# Nanobody swaps against bleomycin resistance protein

The target is a bacterial bleomycin resistance protein: MTFTSLTPMLRCADLTTALAFYTETLAFRLDGGAVATGWVSLRHGPLALMLAAHHTEADTSIASAACSLYFRTDEVDAWWQQLHPHGRIVYPLQDFAYGMREFAIRDPDGHLLQFGQALCR

The starting nanobody, numbered sequentially: QVQLVESGGRLVQTGGSLRLSCAASGDISSINSMGWFRQAPGKEREFVAAIVLADGTTYYADSVAGRFTISRDNAKNTVALQMNSLKPEDTAIYYCAAWRKISPAHLFDYWGQGTQVTVSS

Predicted structure:
Amino acid sequence: MTFTSLTPMLRCADLTTALAFYTETLAFRLDGGAVATGWVSLRHGPLALMLAAHHTEADTSIASAACSLYFRTDEVDAWWQQLHPHGRIVYPLQDFAYGMREFAIRDPDGHLLQFGQALCR
Amino acid sequence: QVQLVESGGRLVQTGGSLRLSCAASGDISSINSMGWFRQAPGKEREFVAAIVLADGTTYYADSVAGRFTISRDNAKNTVALQMNSLKPEDTAIYYCAAWRKISPAHLFDYWGQGTQVTVSS
């Protein structure tokens, strides 16, 4: 038995704001749903992501688990230049001993987004 | 355990200068970078400047670029923020931060208690 796909879903306090960030800042494309329906499906090349509005009654009793996304890229310096003026910086672009050049920001809901490029050996 | 102690915050007039200092102590050999954040009343904490300890690379928020300079003293494990051409909108609590990251999954951040900078008109 196998799974066919995995799509993360992020809960958002303000779906309009989150949709704008992921489409305008992170270049995701809307591929399903709508703000009016309380959820959206997004795509960035082979990547899929869903955002869902926080439902005040149904969802508030569920403990919100912190989630992080790690984006791998061959263009981490270019992403840093585009994102650092607009993102809430967690740590700045640098090389790490585990072989990655990385930075991190938080999205509008406080989710950690990391962006990493493998260093040459 | 890493402890960060800021100093140098005070009242200054518009157009003036101020130098903040942050001393790191404890297990500092694993710190990758250090930096400064600030929080004005009623606003979110925002990035100001950072320095990568391995190679001395510096980063600045657009709002302070050209006016603020981050530097380090290798012998003392101290970073400083030289703030020139101060404006009333620079009024905030300034926090020193340090980051230790030993894997893609393990971020350790350390924060000082903050130092108040007030710029009067």

All structures and binding outcomes here are computed, and none has been tested experimentally.

## CDR3 and the target's aromatic residues

Round 1. Binder K101 contacts target Y91, F96 and Y98 and salt-bridges E102. Binder S103 grazes target Y98, while P104 meets target Y70, Y98 and Q114. How does K101->R/S103->L/P104->L change predicted affinity?

Result: It falls sharply, leaving no reliable pose. Arginine keeps the charge, so shape may matter, but no swap is isolated.

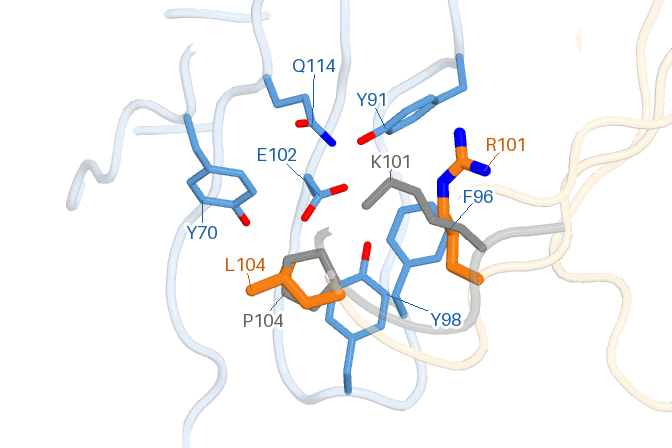
K101->R and P104->L near target Y91, Y98 and E102, with old side chains gray, new ones orange and target residues blue. Dashes in these pictures mark polar contacts in a single prediction; the discussion ignores those that don't recur across predictions.

Round 2. Binder S33 hydrogen-bonds to target Q94. Binder Y59 lies against target W80, P92 and L93, hydrogen-bonding to the L93 backbone. Would S33->R/Y59->V/P104->F help or hurt?

Result: Hurt, badly, the prediction says. The pose becomes uncertain; valine plausibly cannot replace tyrosine's ring and hydroxyl.

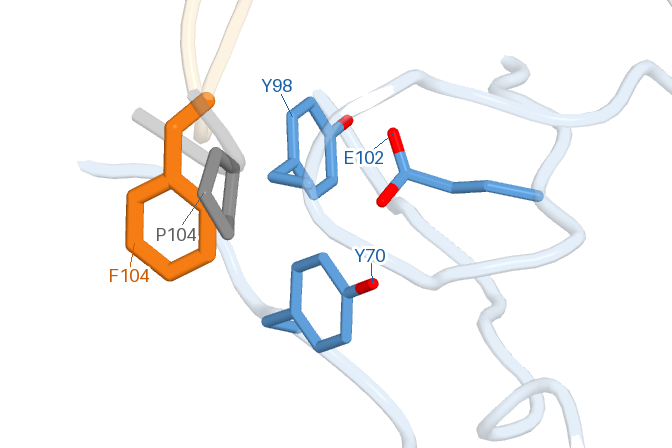
P104->F near target Y70, Y98 and E102.

Round 3. Binder W99 covers target V90, Y91 and P92 and hydrogen-bonds to the V90 backbone. Would you expect W99->G/S103->M to loosen the hold?

Result: Yes, the modeled hold loosens greatly, with no dependable pose. Glycine probably leaves this hydrophobic patch uncovered.

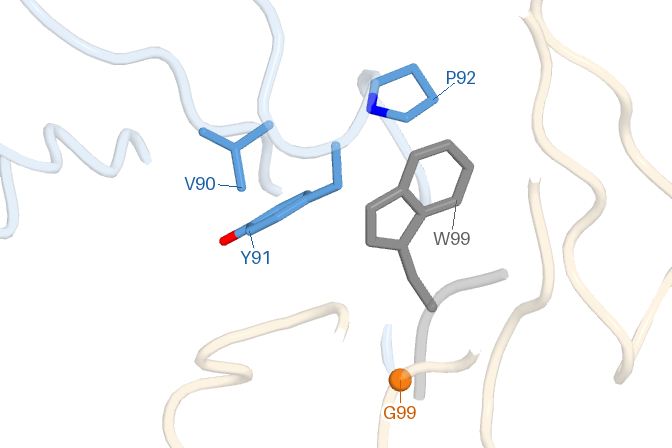
W99->G near target V90, Y91 and P92.

Round 4. Binder K101 and P104 both touch target Y98. If built, would K101->Q/P104->A outbind the current lead?

Result: Probably not; it is predicted to fall short, and its placement is unclear. Glutamine cannot salt-bridge target E102, a possible cause.

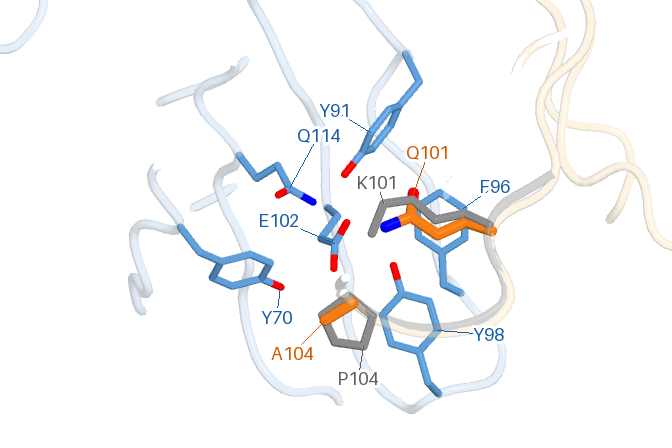
K101->Q and P104->A, laid onto the earlier pose, near target Y70, Y98 and E102.

## CDR1 and CDR2 along the target's 92–96 stretch

Round 5. Binder S33 and V52 both meet target Q94. Hypothetically, would S33->Y/V52->S make binding worse or better?

Result: Much worse, as modeled, with no trustworthy pose. Added bulk at 33 or lost nonpolar contact at 52 could be responsible.

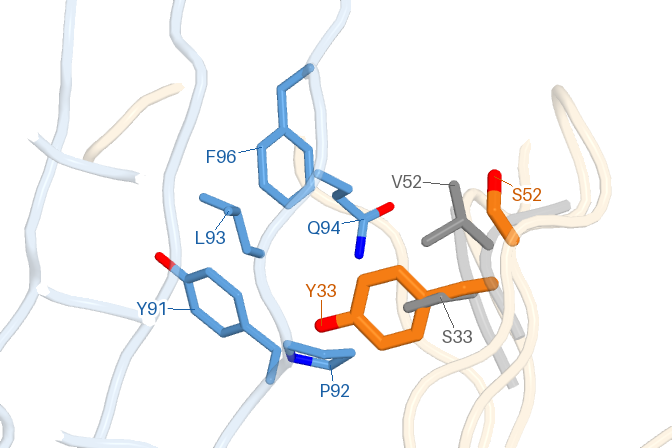
S33->Y and V52->S near target P92 and Q94.

Round 6. Binder N32 rests on target F96, and Y59 hydrogen-bonds to target L93. What does N32->D/Y59->F do to predicted affinity?

Result: It falls, and the pose is unresolved. Phenylalanine lacks tyrosine's hydroxyl, which may matter, though the new charge is also a candidate.

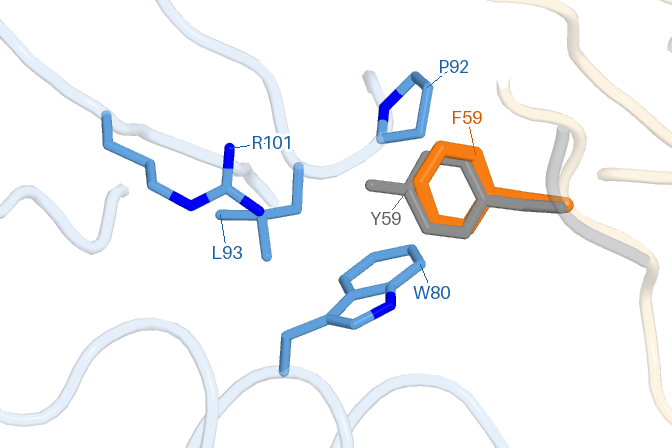
Y59->F near target W80, P92 and L93.

Round 7. Binder S33 hydrogen-bonds to target Q94, while R100 has no lasting contact. Would S33->N/R100->V help or hurt?

Result: Help, by prediction, and this becomes the current lead. N33 keeps the bond and also nestles against target P92 and Q94. V100 stays off the target but might influence loop shape; either swap could contribute.

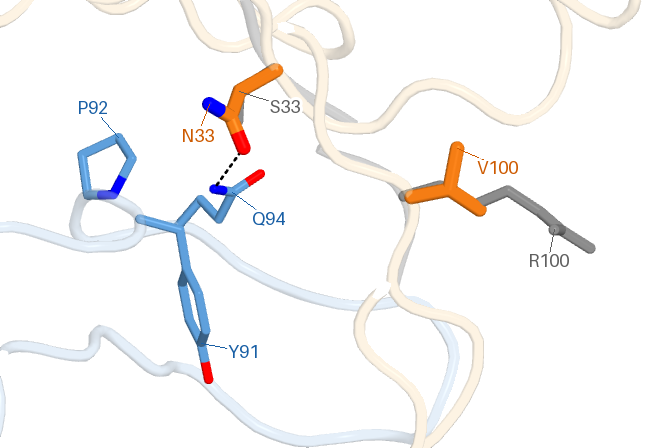
S33->N and R100->V near target Y91, P92 and Q94.

## CDR3 and its surroundings

Round 8. Neither binder M34 nor D109 consistently touches the target. Would you expect M34->V/D109->E to loosen the hold?

Result: No, the predicted hold tightens, and both swaps carry forward. E109 salt-bridges target R106, plausibly through glutamate's longer reach, and binder K101 gains a hydrogen bond to target Q114. V34 makes no steady contact.

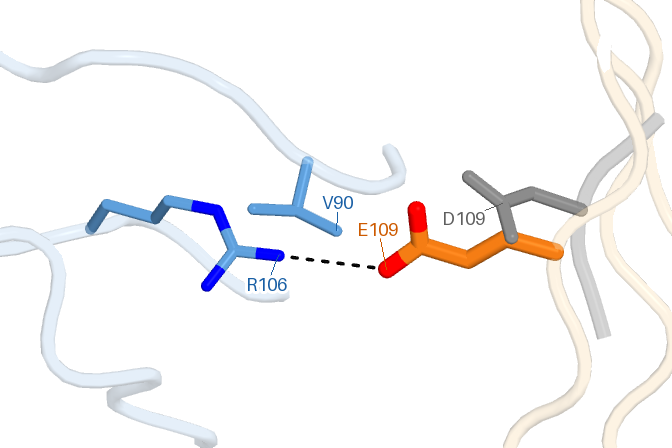
D109->E near target V90 and R106.

Round 9. Binder W99 now lies against target V90 and Y91; A54 and F108 lack stable contacts. If built, would A54->S/W99->I/F108->S outbind the current lead?

Result: Most likely yes, by prediction, so it takes over. I99 retains only target Y91, and binder L107 gains target L112, while K101 and P104 lose some aromatic packing. These contacts do not clearly explain the gain.

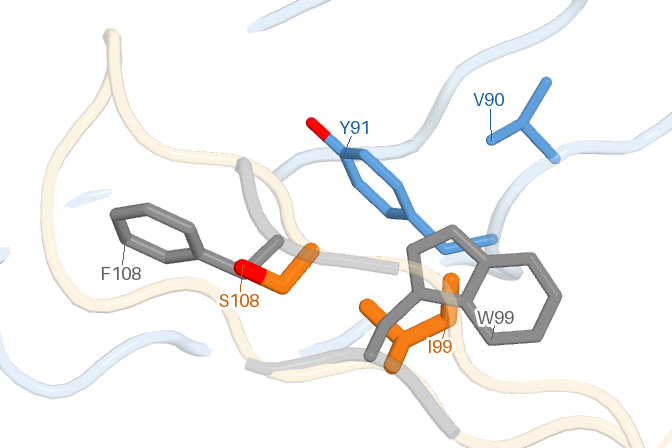
W99->I and F108->S near target V90 and Y91.

Round 10. Binder N33 meets target P92 and Q94, I102 brushes target Y98, and L107 sits against target Y91 and L112. Hypothetically, would N33->Y/I102->F/L107->A make binding worse or better?

Result: Worse, in the model. Y33 trades target Q94 for Y91 and the V90 backbone, F102 stays peripheral, and A107 loses contact. Alanine is probably too short, though the lost Q94 bond may also count.

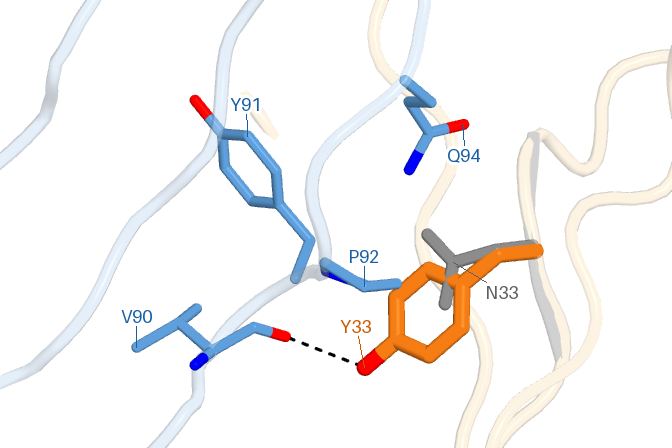
N33->Y near target V90, Y91, P92 and Q94.

## Aromatic and polar contacts across the loops

Round 11. Binder N32 touches target F96, Y59 spans target W80, P92 and L93, and I99 meets target Y91. How does N32->I/Y59->G/I99->L affect predicted affinity?

Result: It drops steeply, and no convincing pose emerges. Removing the entire tyrosine side chain is the likeliest explanation.

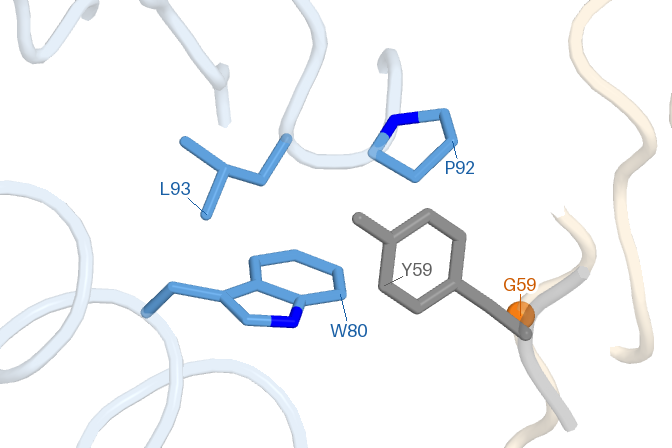
Y59->G near target W80, P92 and L93.

Round 12. Binder S103 skims target Y98, and L107 bridges target Y91 and L112. Would S103->R/L107->W help or hurt?

Result: Hurt, according to the prediction. R103 remains marginal, and W107 keeps target L112 but loses Y91, suggesting leucine fits this spot better than a broad ring.

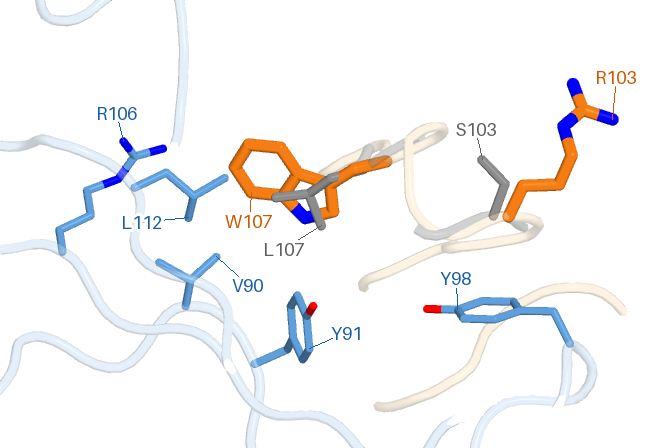
L107->W and S103->R near target Y91, Y98 and L112.

Round 13. Binder N32 leans on target F96, and I102 grazes target Y98. Would you expect N32->D/I102->Y to loosen the hold?

Result: No, the predicted hold is about unchanged, and the current lead stays. Both positions keep their contacts, though binder K101 loses its hydrogen bonds to target Y98 and Q114. Aspartate seems tolerated, pointing toward Y59->F as round 6's problem.

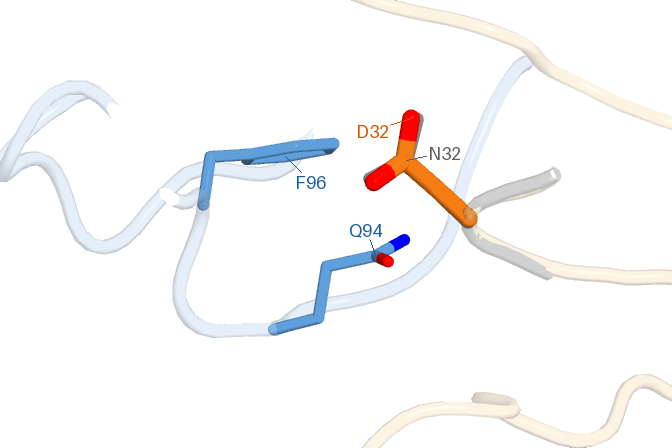
N32->D near target Q94 and F96.

Round 14. Binder N33 contacts target P92 and Q94, while S108 has no steady partner. If built, would N33->S/S108->F outbind the current lead?

Result: Probably not; they are predicted to be about even, so neither reversal is kept. S33 makes the same contacts, suggesting either small polar residue serves and that the gains in rounds 7 and 9 may come from the accompanying swaps.

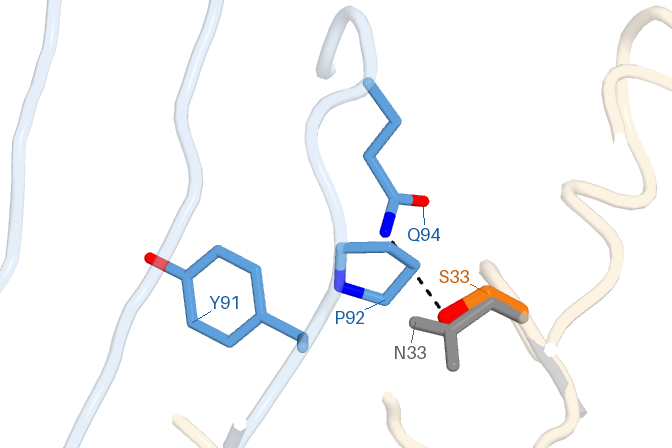
N33->S near target Y91, P92 and Q94.

Round 15. Binder N32 meets target F96, Y59 hydrogen-bonds to target L93, and S103 skims target Y98. Hypothetically, would N32->R/Y59->N/S103->V make binding worse or better?

Result: Worse, as computed. R32 adds a hydrogen bond to the target's D95 backbone, but N59 keeps only target W80 and P92, and binder P104 loses its bond to target Q114. Losing L93 would fit the other results at 59.

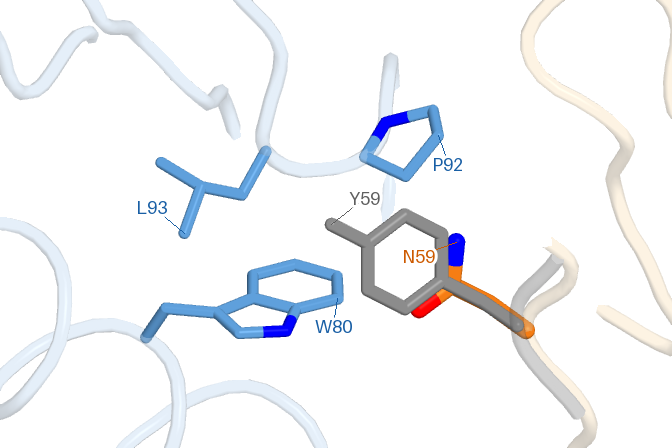
Y59->N near target W80, P92 and L93.

Round 16. Binder V52 touches target Q94; P104 rests on target Y98, its backbone hydrogen-bonding to target Q114. What happens to predicted affinity with V52->I/P104->L?

Result: It holds roughly steady, and the current lead remains. I52 keeps target Q94, while L104 exchanges the hydrogen bond for contact with target Y70, perhaps an even trade. This suggests round 1 suffered from its other swaps.

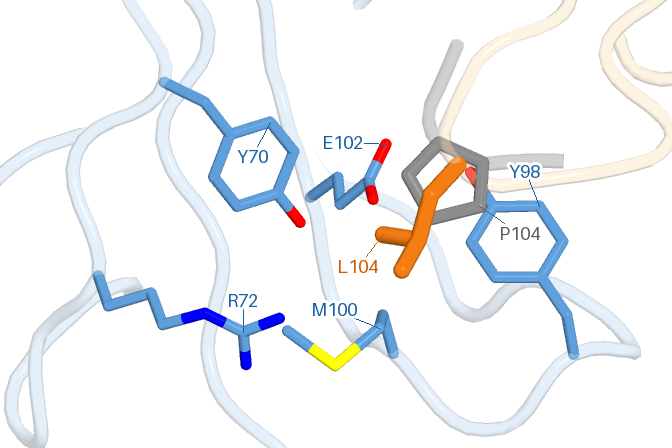
P104->L near target Y70 and Y98.

Round 17. Binder N32 touches target F96, I102 brushes target Y98, and L107 contacts target Y91 and L112. Would N32->Y/I102->K/L107->G help or hurt?

Result: Hurt, the model indicates. Y32 gains a hydrogen bond to the target's A97 backbone and K102 stays peripheral, but G107 loses both partners. As with alanine, missing hydrophobic contact is the probable cost.

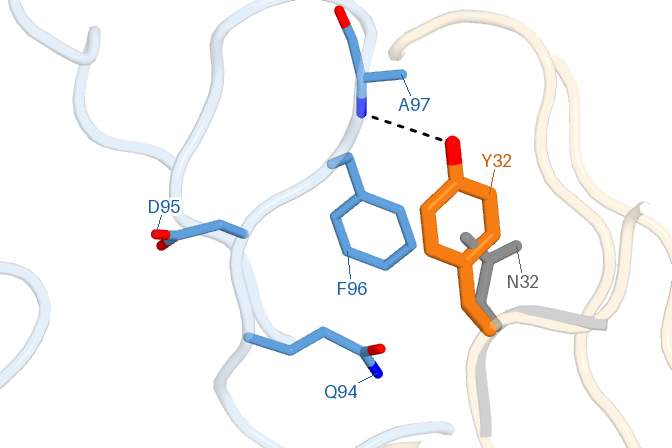
N32->Y near target D95, F96 and A97.

Round 18. Binder K101 contacts target Y91, F96, Y98 and Q114 and salt-bridges E102; binder E109 pairs with target R106. Would you expect K101->Y/E109->Q to loosen the hold?

Result: Yes, the predicted hold loosens greatly. Y101 lies against target F96 and Y98, and Q109 merely grazes target V90. Both salt bridges vanish, a likely cause, though their shares cannot be separated.

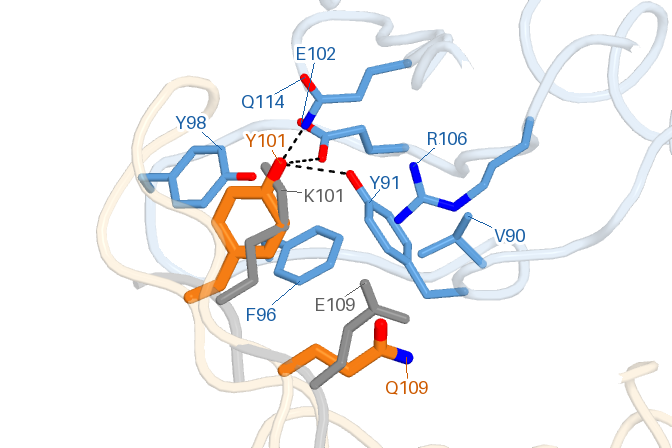
K101->Y and E109->Q near target Y98, E102 and R106.

## The whole interface

The best design comes from round 9 and carries S33->N/M34->V/A54->S/W99->I/R100->V/F108->S/D109->E. It is predicted to bind far better than the start, with moderate confidence in its interface.

Its sequence: QVQLVESGGRLVQTGGSLRLSCAASGDISSINNVGWFRQAPGKEREFVAAIVLSDGTTYYADSVAGRFTISRDNAKNTVALQMNSLKPEDTAIYYCAAIVKISPAHLSEYWGQGTQVTVSS

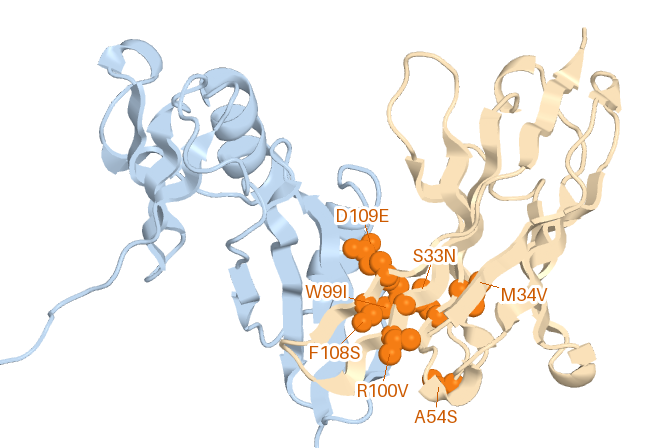
The final complex, with the target pale blue, the binder pale orange and changed side chains as orange spheres.

The predictions favor hydrophobic coverage of target Y91 and P92, supported by complementary charges. On the binder, they favor tyrosine at 59 for target W80, P92 and L93; lysine at 101, reaching past aromatic rings to target E102; leucine at 107 for target Y91 and L112; and glutamate at 109 for target R106. Binder 33 suits a small polar residue facing target Q94, while 52 and 99 suit hydrophobic side chains. Framework E44 and F47 contact target R88 and I89 but were never varied.

Binder positions 32, 102 and 104 appear more forgiving. The predictions disfavor replacing Y59, K101 or L107, putting glycine at 99, or adding bulk at 33, although every such swap came with others, so each individual effect remains an inference.